# Fitting a minibinder to a Planctomycetota glucuronosyltransferase

This site asks one small protein to do two kinds of chemistry. It must cover exposed hydrocarbon on the target's helices while satisfying nearby polar loops and arginines, which are costly to take out of water without a partner. The target is a glucuronosyltransferase from Planctomycetota, possibly a single domain of it, and the binder has 92 residues.

Target sequence: MIFVSVGMQMPFDRLCKIVDEWAGENGRTDVFMQIGETEWKPENCEYEKMISPPEFRKRIQESTLLVMHAGIGSIVTGMECGTPMVLLPRIAKLKETRNEHQSATLKRMEHLTGITAAWNEQELIQALENLDSNEKPQTMGSDASPELIRRIKEFIESA

Starting binder: QKKVLTVEMEPIEDDGKPAFRAILRLGGKTLTLIISEEEVLGFIKEMLEFRHYVRHGTYDPEAFYDDDDDPELQPFQDTIEDALVELQRRLQ

In silico complex, binder last:
């Protein structure tokens, strides 16, 4: 199962179209896409526009590969669940985001175990076709303790 | 007045075990925490959520995906990302 996710704020049709076309050309029936609020829709993959955070986590946990934008919240969840990730950064000049922060995030993280950087369409397709080389990230899957969370909440609220 | 939540994170050993020292600052106040290696990802997730709460005054679980391109929050993002890189390095 491949889970594609682009986050909840802006469409990322460039990523979704690449994966949708690849899935059709390769007869893949195991791709699910969270595509954001867009008028475009996949021809070859099941999809939803928006999913809840619990459903997002569940789909990550059930997947063997994530294909995502380079958003820090998505990356952290993939690392927590131990699911390999292929990341394509949003590009501000293409109106996919407001600045080039995702490129900076990906440059910082591209060498980590379990993360595969795709800087363009060719690299994304290559990563999809090389599924056997996907190393799992190191699992760090503990929630913060209730007491730690409470200390932070009290600090935030008192300040 | 606008308050900005900042965080510093430093890799340490606590009682011979890997950990991080986190220093949170908001509104002229400081909180120092020792975060065990096993809690670091959970702590980072909560920090992303609290950043949203401090900035917008509301809790919205989906909104922690939204502010990664805000230049005012860039130092916060850099600190979180550096901590993730160090965490992975320690596990190798």
């Amino acid at each position: 199962m491949i889970f594609v996710s682009v986050g909840m704020q802006m469409p990322f049709d460039r990523l979704c179209k690449i994966v949708d076309e690849w899935a059709g050309e390769n007869g893949r029936t195991d791709v699910f896409m969270q595509i954001g609020e867009t008028e475009w829709k996949p021809e070859n993959c099941e999809y939803e526009k928006m999913i809840s955070p619990p459903e997002f986590r569940k789909r990550i946990q059930e997947s063997t590969l994530l294909v995502m934008h380079a958003g820090i919240g998505s990356i952290v969840t993939g690392m927590e669940c131990g699911t390999p990730m292929v990341l394509l950064p949003r590009i501000a000049k293409l109106k996919e985001t407001r600045n080039e922060h995702q490129s900076a995030t990906l440059k910082r993280m591209e060498h980590l175990t379990g993360i595969t950087a795709a800087w363009n369409e060719q690299e994304l397709i290559q990563a999809l076709e090389n599924l056997d080389s996907n190393e799992k990230p190191q699992t760090m899957g503990s929630d913060a303790s209730p007491e730690l969370i409470r200390r932070i909440k009290e600090f935030i609220e008192s300040a | 007045q606008k308050k900005v939540l900042t965080v510093e994170m430093e890799p340490i050993e606590d009682d011979g075990k890997p950990a991080f020292r986190a220093i949170l600052r908001l509104g002229g106040k400081t909180l120092t925490l020792i975060i065990s290696e096993e809690e670091v990802l959970g702590f980072i997730k909560e920090m992303l959520e609290f950043r949203h709460y401090v900035r917008h005054g509301t809790y919205d679980p989906e909104a922690f995906y939204d502010d990664d391109d805000d230049p005012e929050l860039q130092p916060f993002q850099d600190t979180i990302e550096d901590a993730l890189v160090e965490l992975q390095r320690r596990l190798q």

Nothing here is measured experimentally; the structures and binding effects are all computed predictions. Each mutant is built on and compared with the template, the best design so far. Substitutions are always in the binder.

## 1. L33V

The L33V mutant's predicted binding parallels the template's. On the binder's third strand, L33 packs against target L148, R151 and I152, whereas the shorter valine reaches only L148. The extra reach seems dispensable, perhaps because neighbouring binder L31 now contacts target I152. The template keeps leucine.

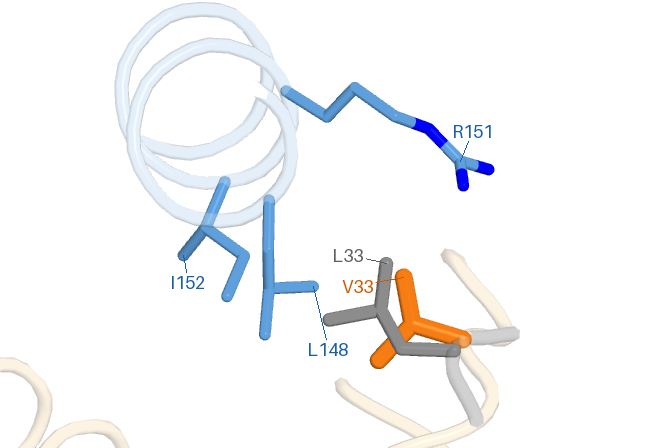
L33V beside target L148, R151 and I152, with the old side chain gray, the new one orange and target residues blue. In every panel, a dashed line is a polar contact in that particular model; only those that persist from model to model count as bonds in the text.

## 2. K29E

For K29E, computed binding is flat. Glutamate at this third-strand position packs on target F155 and A159 as lysine does, but loses the hydrogen bond to the target's S158 backbone. Charge apparently matters little here, and the template stays.

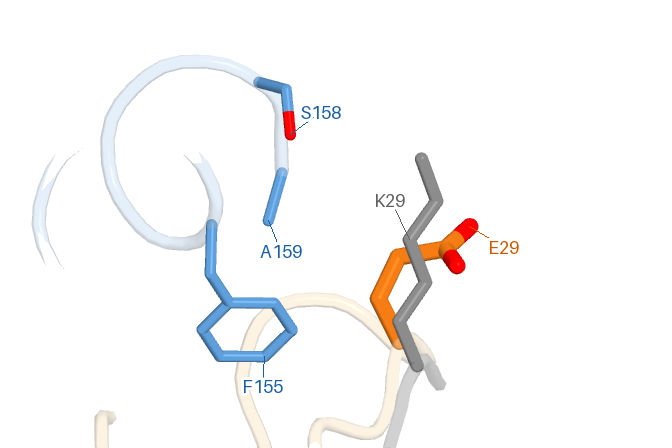
K29E with target F155, S158 and A159.

## 3. L31M

L31M, on the same strand, has a neutral influence on predicted binding. Leucine touches target F155, and the flexible methionine extends to R151 and I152 as well. Wider coverage brings no evident benefit, so leucine remains.

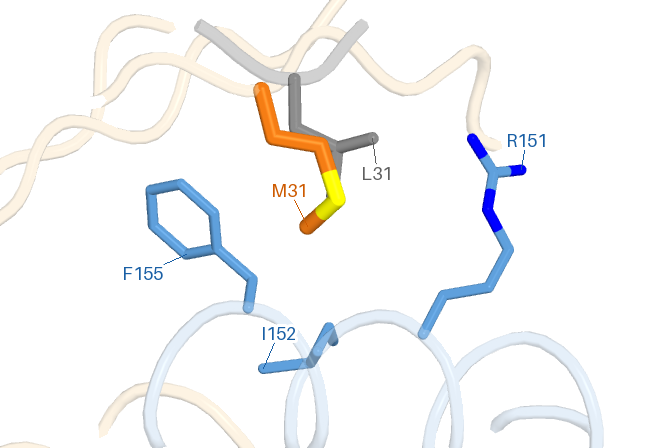
L31M with target R151, I152 and F155.

## 4. D78E

D78E amounts to a neutral change in the prediction. In the binder's second helix, aspartate forms a salt bridge with target R108, while glutamate only packs against it. Binder E81 and D82 also pair with that arginine, which may make this bridge expendable. The template is unchanged.

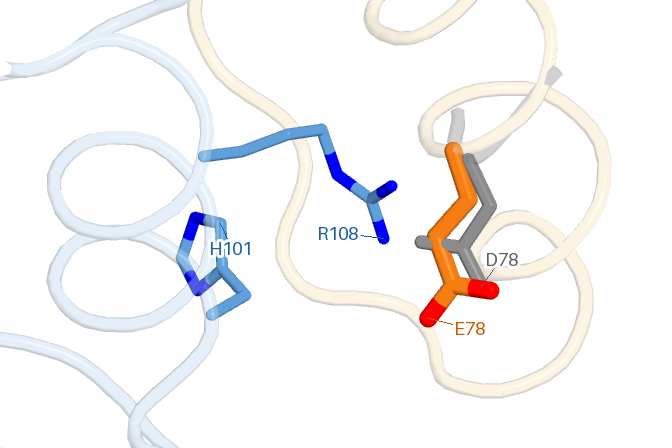
D78E with target H101 and R108.

## 5. E38Q+L48I

E38Q+L48I is predicted to bind about as well as the template. Both positions lie in the binder's first helix. E38 grazes target M140 and S142, and Q38 makes a main-chain hydrogen bond with S142, which needs no particular side chain. Meanwhile, isoleucine at 48 loosens the packing leucine has on target I72. Neither substitution is kept.

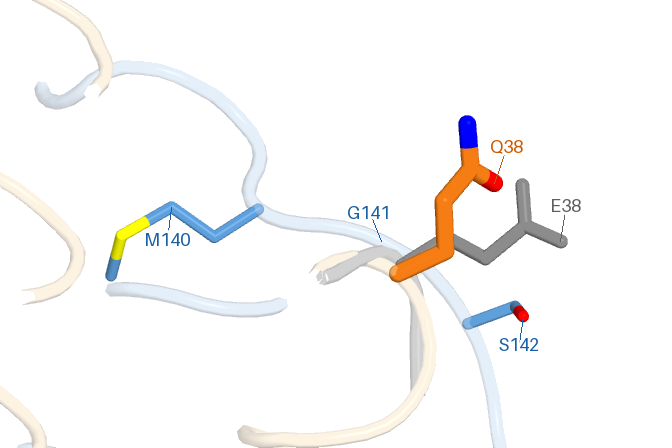
E38Q with target M140, G141 and S142.

## 6. E81K

With E81K, modelled binding holds level. From the second helix, E81 forms a salt bridge with target R108, hydrogen-bonds to H101 and T105, and packs on I72, T105, R108 and M109. Lysine gives up the bridge and the H101 and I72 contacts but retains the rest. That remaining fit may matter more than charge. Glutamate stays.

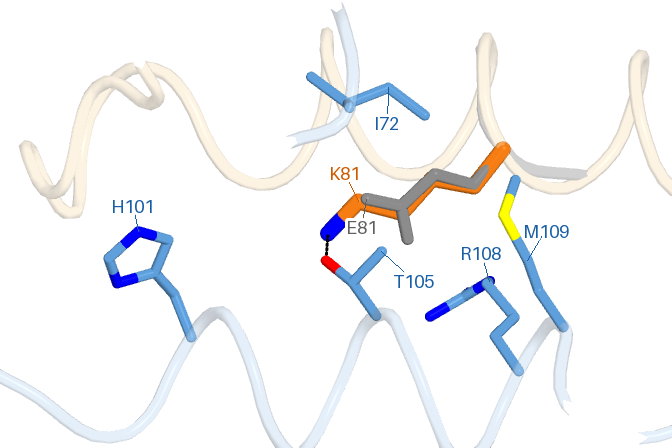
E81K with target I72, H101, T105, R108 and M109.

## 7. E49I+F64Y

E49I+F64Y favors binding in the prediction. Position 49, in the first helix, has no steady target contact as either residue. In the loop between the binder's helices, F64 brushes target G73, and tyrosine adds faint contact with R57 and T77.

Elsewhere, binder M47 and F50 gain packing on target I152 and I149, respectively, while a few other contacts lapse. A subtle reseating is plausible, but the direct contacts explain little and neither substitution can be credited alone. This mutant becomes the template.

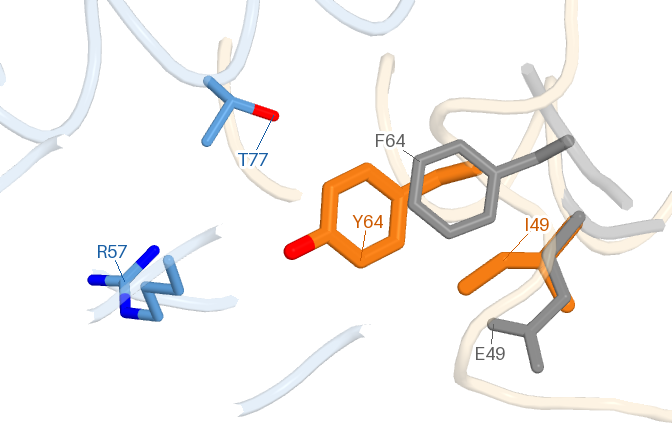
F64Y and E49I near target R57 and T77, with the old binder laid onto the new pose.

## 8. F50Y+D69E

F50Y+D69E is a predicted setback. In the first helix, F50 lies against target I149, I152, K153 and I156, and tyrosine loses I149. In the binder's loop, E69 keeps a hydrogen bond to target T97 and adds one to Q102, but lacks aspartate's packing and salt bridge with R98.

A hydroxyl could be unwelcome among the isoleucines, or the lost ion pair could matter; this mutant cannot separate the two. It is dropped.

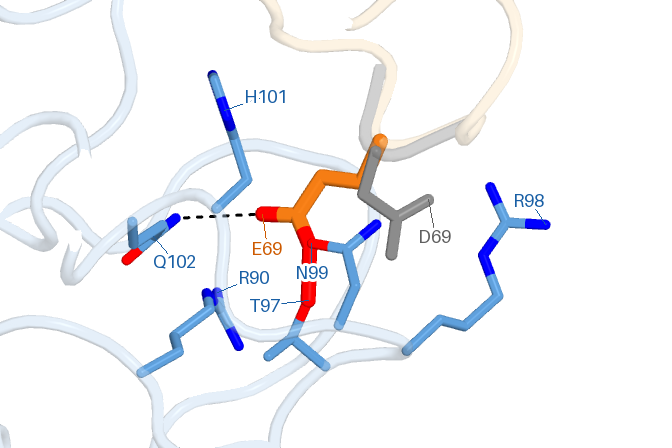
D69E with target R90, T97, R98, N99, H101 and Q102.

## 9. L48R

The L48R mutant underperforms the template in predicted binding. Both side chains only skim target I72 and G73 from the first helix, so direct contacts say little. Farther off, binder D66 and D68 lose their polar links to target Q9 and R98. Since isoleucine was tolerated in mutant 5, a bulky charge may be a poor fit beside this nonpolar spot. Leucine stays.

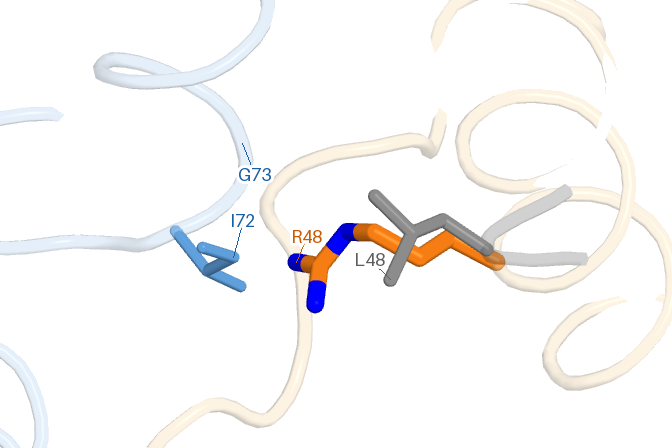
L48R with target I72 and G73.

## 10. T30S+D66Y

For T30S+D66Y, predicted binding is essentially unchanged. Threonine and serine at 30, on the third strand, both just reach target F155. In the loop, Y66 trades aspartate's hydrogen bond to target Q9 for packing on M8, possibly an even exchange. Neither is carried forward.

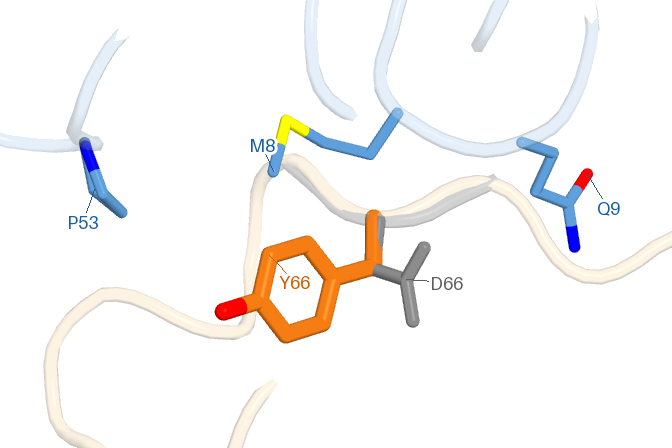
D66Y with target M8, Q9 and P53.

## 11. L24F+L84F

L24F+L84F strongly disfavors binding in the model. On the second strand, L24 packs against target I152 and F155, while phenylalanine keeps only F155. In the second helix, F84 adds target V76 and M79 to leucine's contact with M109. Binder D66 and D68 again lose their links to target Q9 and R98.

Rigid rings may crowd places that suit leucine, though either substitution could be responsible. The mutant is discarded.

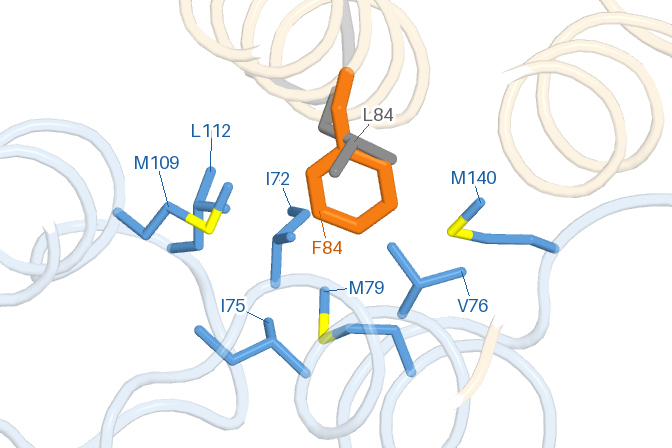
L84F with target I72, I75, V76, M79, M109, L112 and M140.

## 12. E81Y

E81Y comes out neutral in the prediction. Tyrosine preserves glutamate's packing on target I72, T105, R108 and M109 and its hydrogen bond to T105, without the R108 salt bridge. As with lysine, a long side chain with a polar tip appears sufficient. The template retains E81.

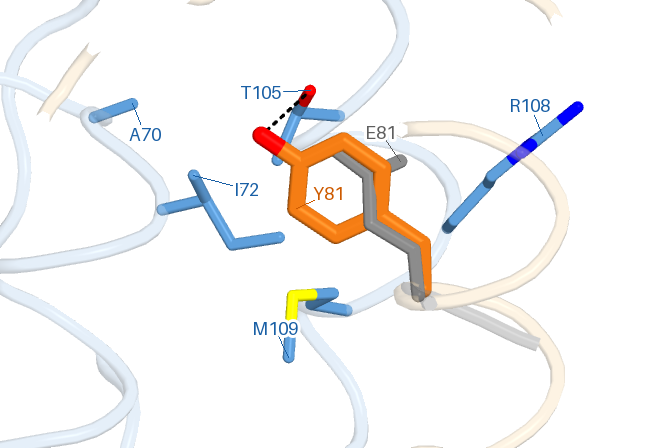
E81Y with target A70, I72, T105, R108 and M109.

## 13. L33V+D66K

Computed binding for L33V+D66K matches the template's. Valine again holds target L148 and lets go of I152. Lysine at 66 loses the hydrogen bond to target Q9 and finds no steady partner. With mutant 10, this suggests that bond is dispensable. The template stands.

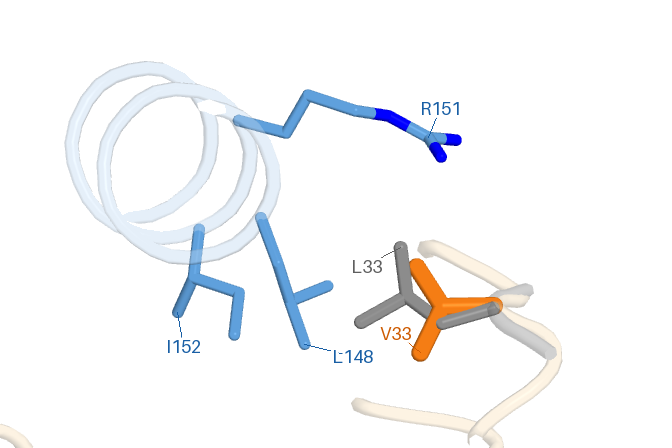
L33V with target L148, R151 and I152.

## 14. L26V

With L26V, predicted binding is flat. Valine on the second strand reaches the same target residues as leucine, F155, I156 and A159, although binder L24 slips off F155. A smaller aliphatic group seems adequate, but it is not adopted.

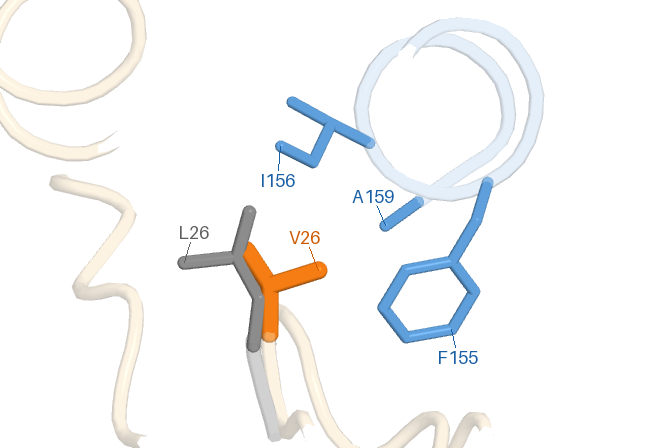
L26V with target F155, I156 and A159.

## 15. D67E

D67E, in the binder's loop, has little influence on modelled binding. Aspartate packs on target G71 and hydrogen-bonds to Q102. Glutamate keeps G71 and exchanges the Q102 bond for packing on target H69 and a backbone hydrogen bond to Q9. The arrangements look equivalent, and D67 stays.

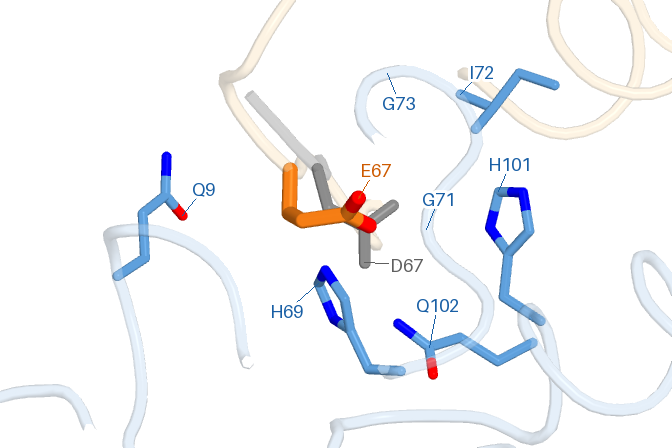
D67E with target Q9, H69, G71 and Q102.

## 16. D69E

D69E alone is a predicted improvement. Like aspartate, glutamate hydrogen-bonds to target T97 and the R98 backbone, packs on R98 and forms a salt bridge with it, though the backbone bond to N99 is lost. Nearby, binder Y65 and D66 gain hydrogen bonds to target G73 and H69, respectively.

The extra methylene may let the loop settle while holding the arginine. This points to F50Y, alone or in combination, as the trouble in mutant 8, where that salt bridge was missing. D69E joins the template.

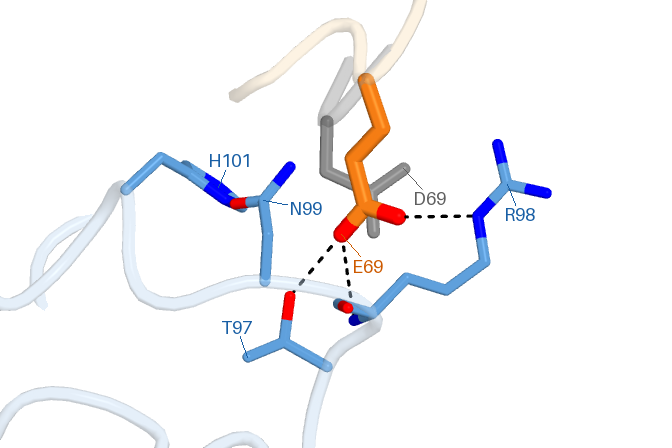
D69E with target T97, R98, N99 and H101.

## The resulting design

The best design carries E49I+F64Y+D69E. It is predicted to bind far better than the starting binder, and its interface is modelled with confidence.

Final binder: QKKVLTVEMEPIEDDGKPAFRAILRLGGKTLTLIISEEEVLGFIKEMLIFRHYVRHGTYDPEAYYDDDEDPELQPFQDTIEDALVELQRRLQ

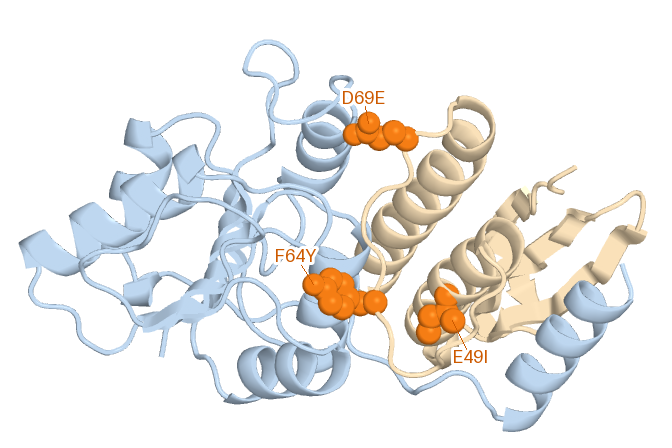
The whole final complex, with the target pale blue, the binder pale orange and side chains that differ from the start as orange spheres.

## What this target wants

The predictions favor nonpolar cover for the target's C-terminal helix, particularly L148, I149, I152, F155 and I156. Binder L24, L26, L31, L33, I35, F43, F50, Y53 and V54 supply it. Valine is tolerated at 26 or 33 and methionine at 31, none with a gain.

The target's polar loops take hydrogen-bonding and acidic partners from binder residues 65–67 and 69. The clearest preference is glutamate at 69, paired with target T97 and R98, while 66 and 67 accept alternatives. Tyrosine at 64, finally resting on target P53 and F56, is favored together with isoleucine at 49.

Binder D78, E81 and D82 surround target R108, but the bridge from 78 or 81 can be spared. Position 81 seems chiefly to need length and a polar tip for target T105.

The models favor keeping 48 aliphatic beside target I72 and avoiding arginine there. They also argue against tyrosine at 50 and, most strongly, against phenylalanine at 24 and 84 together, though those warnings come only from double mutants.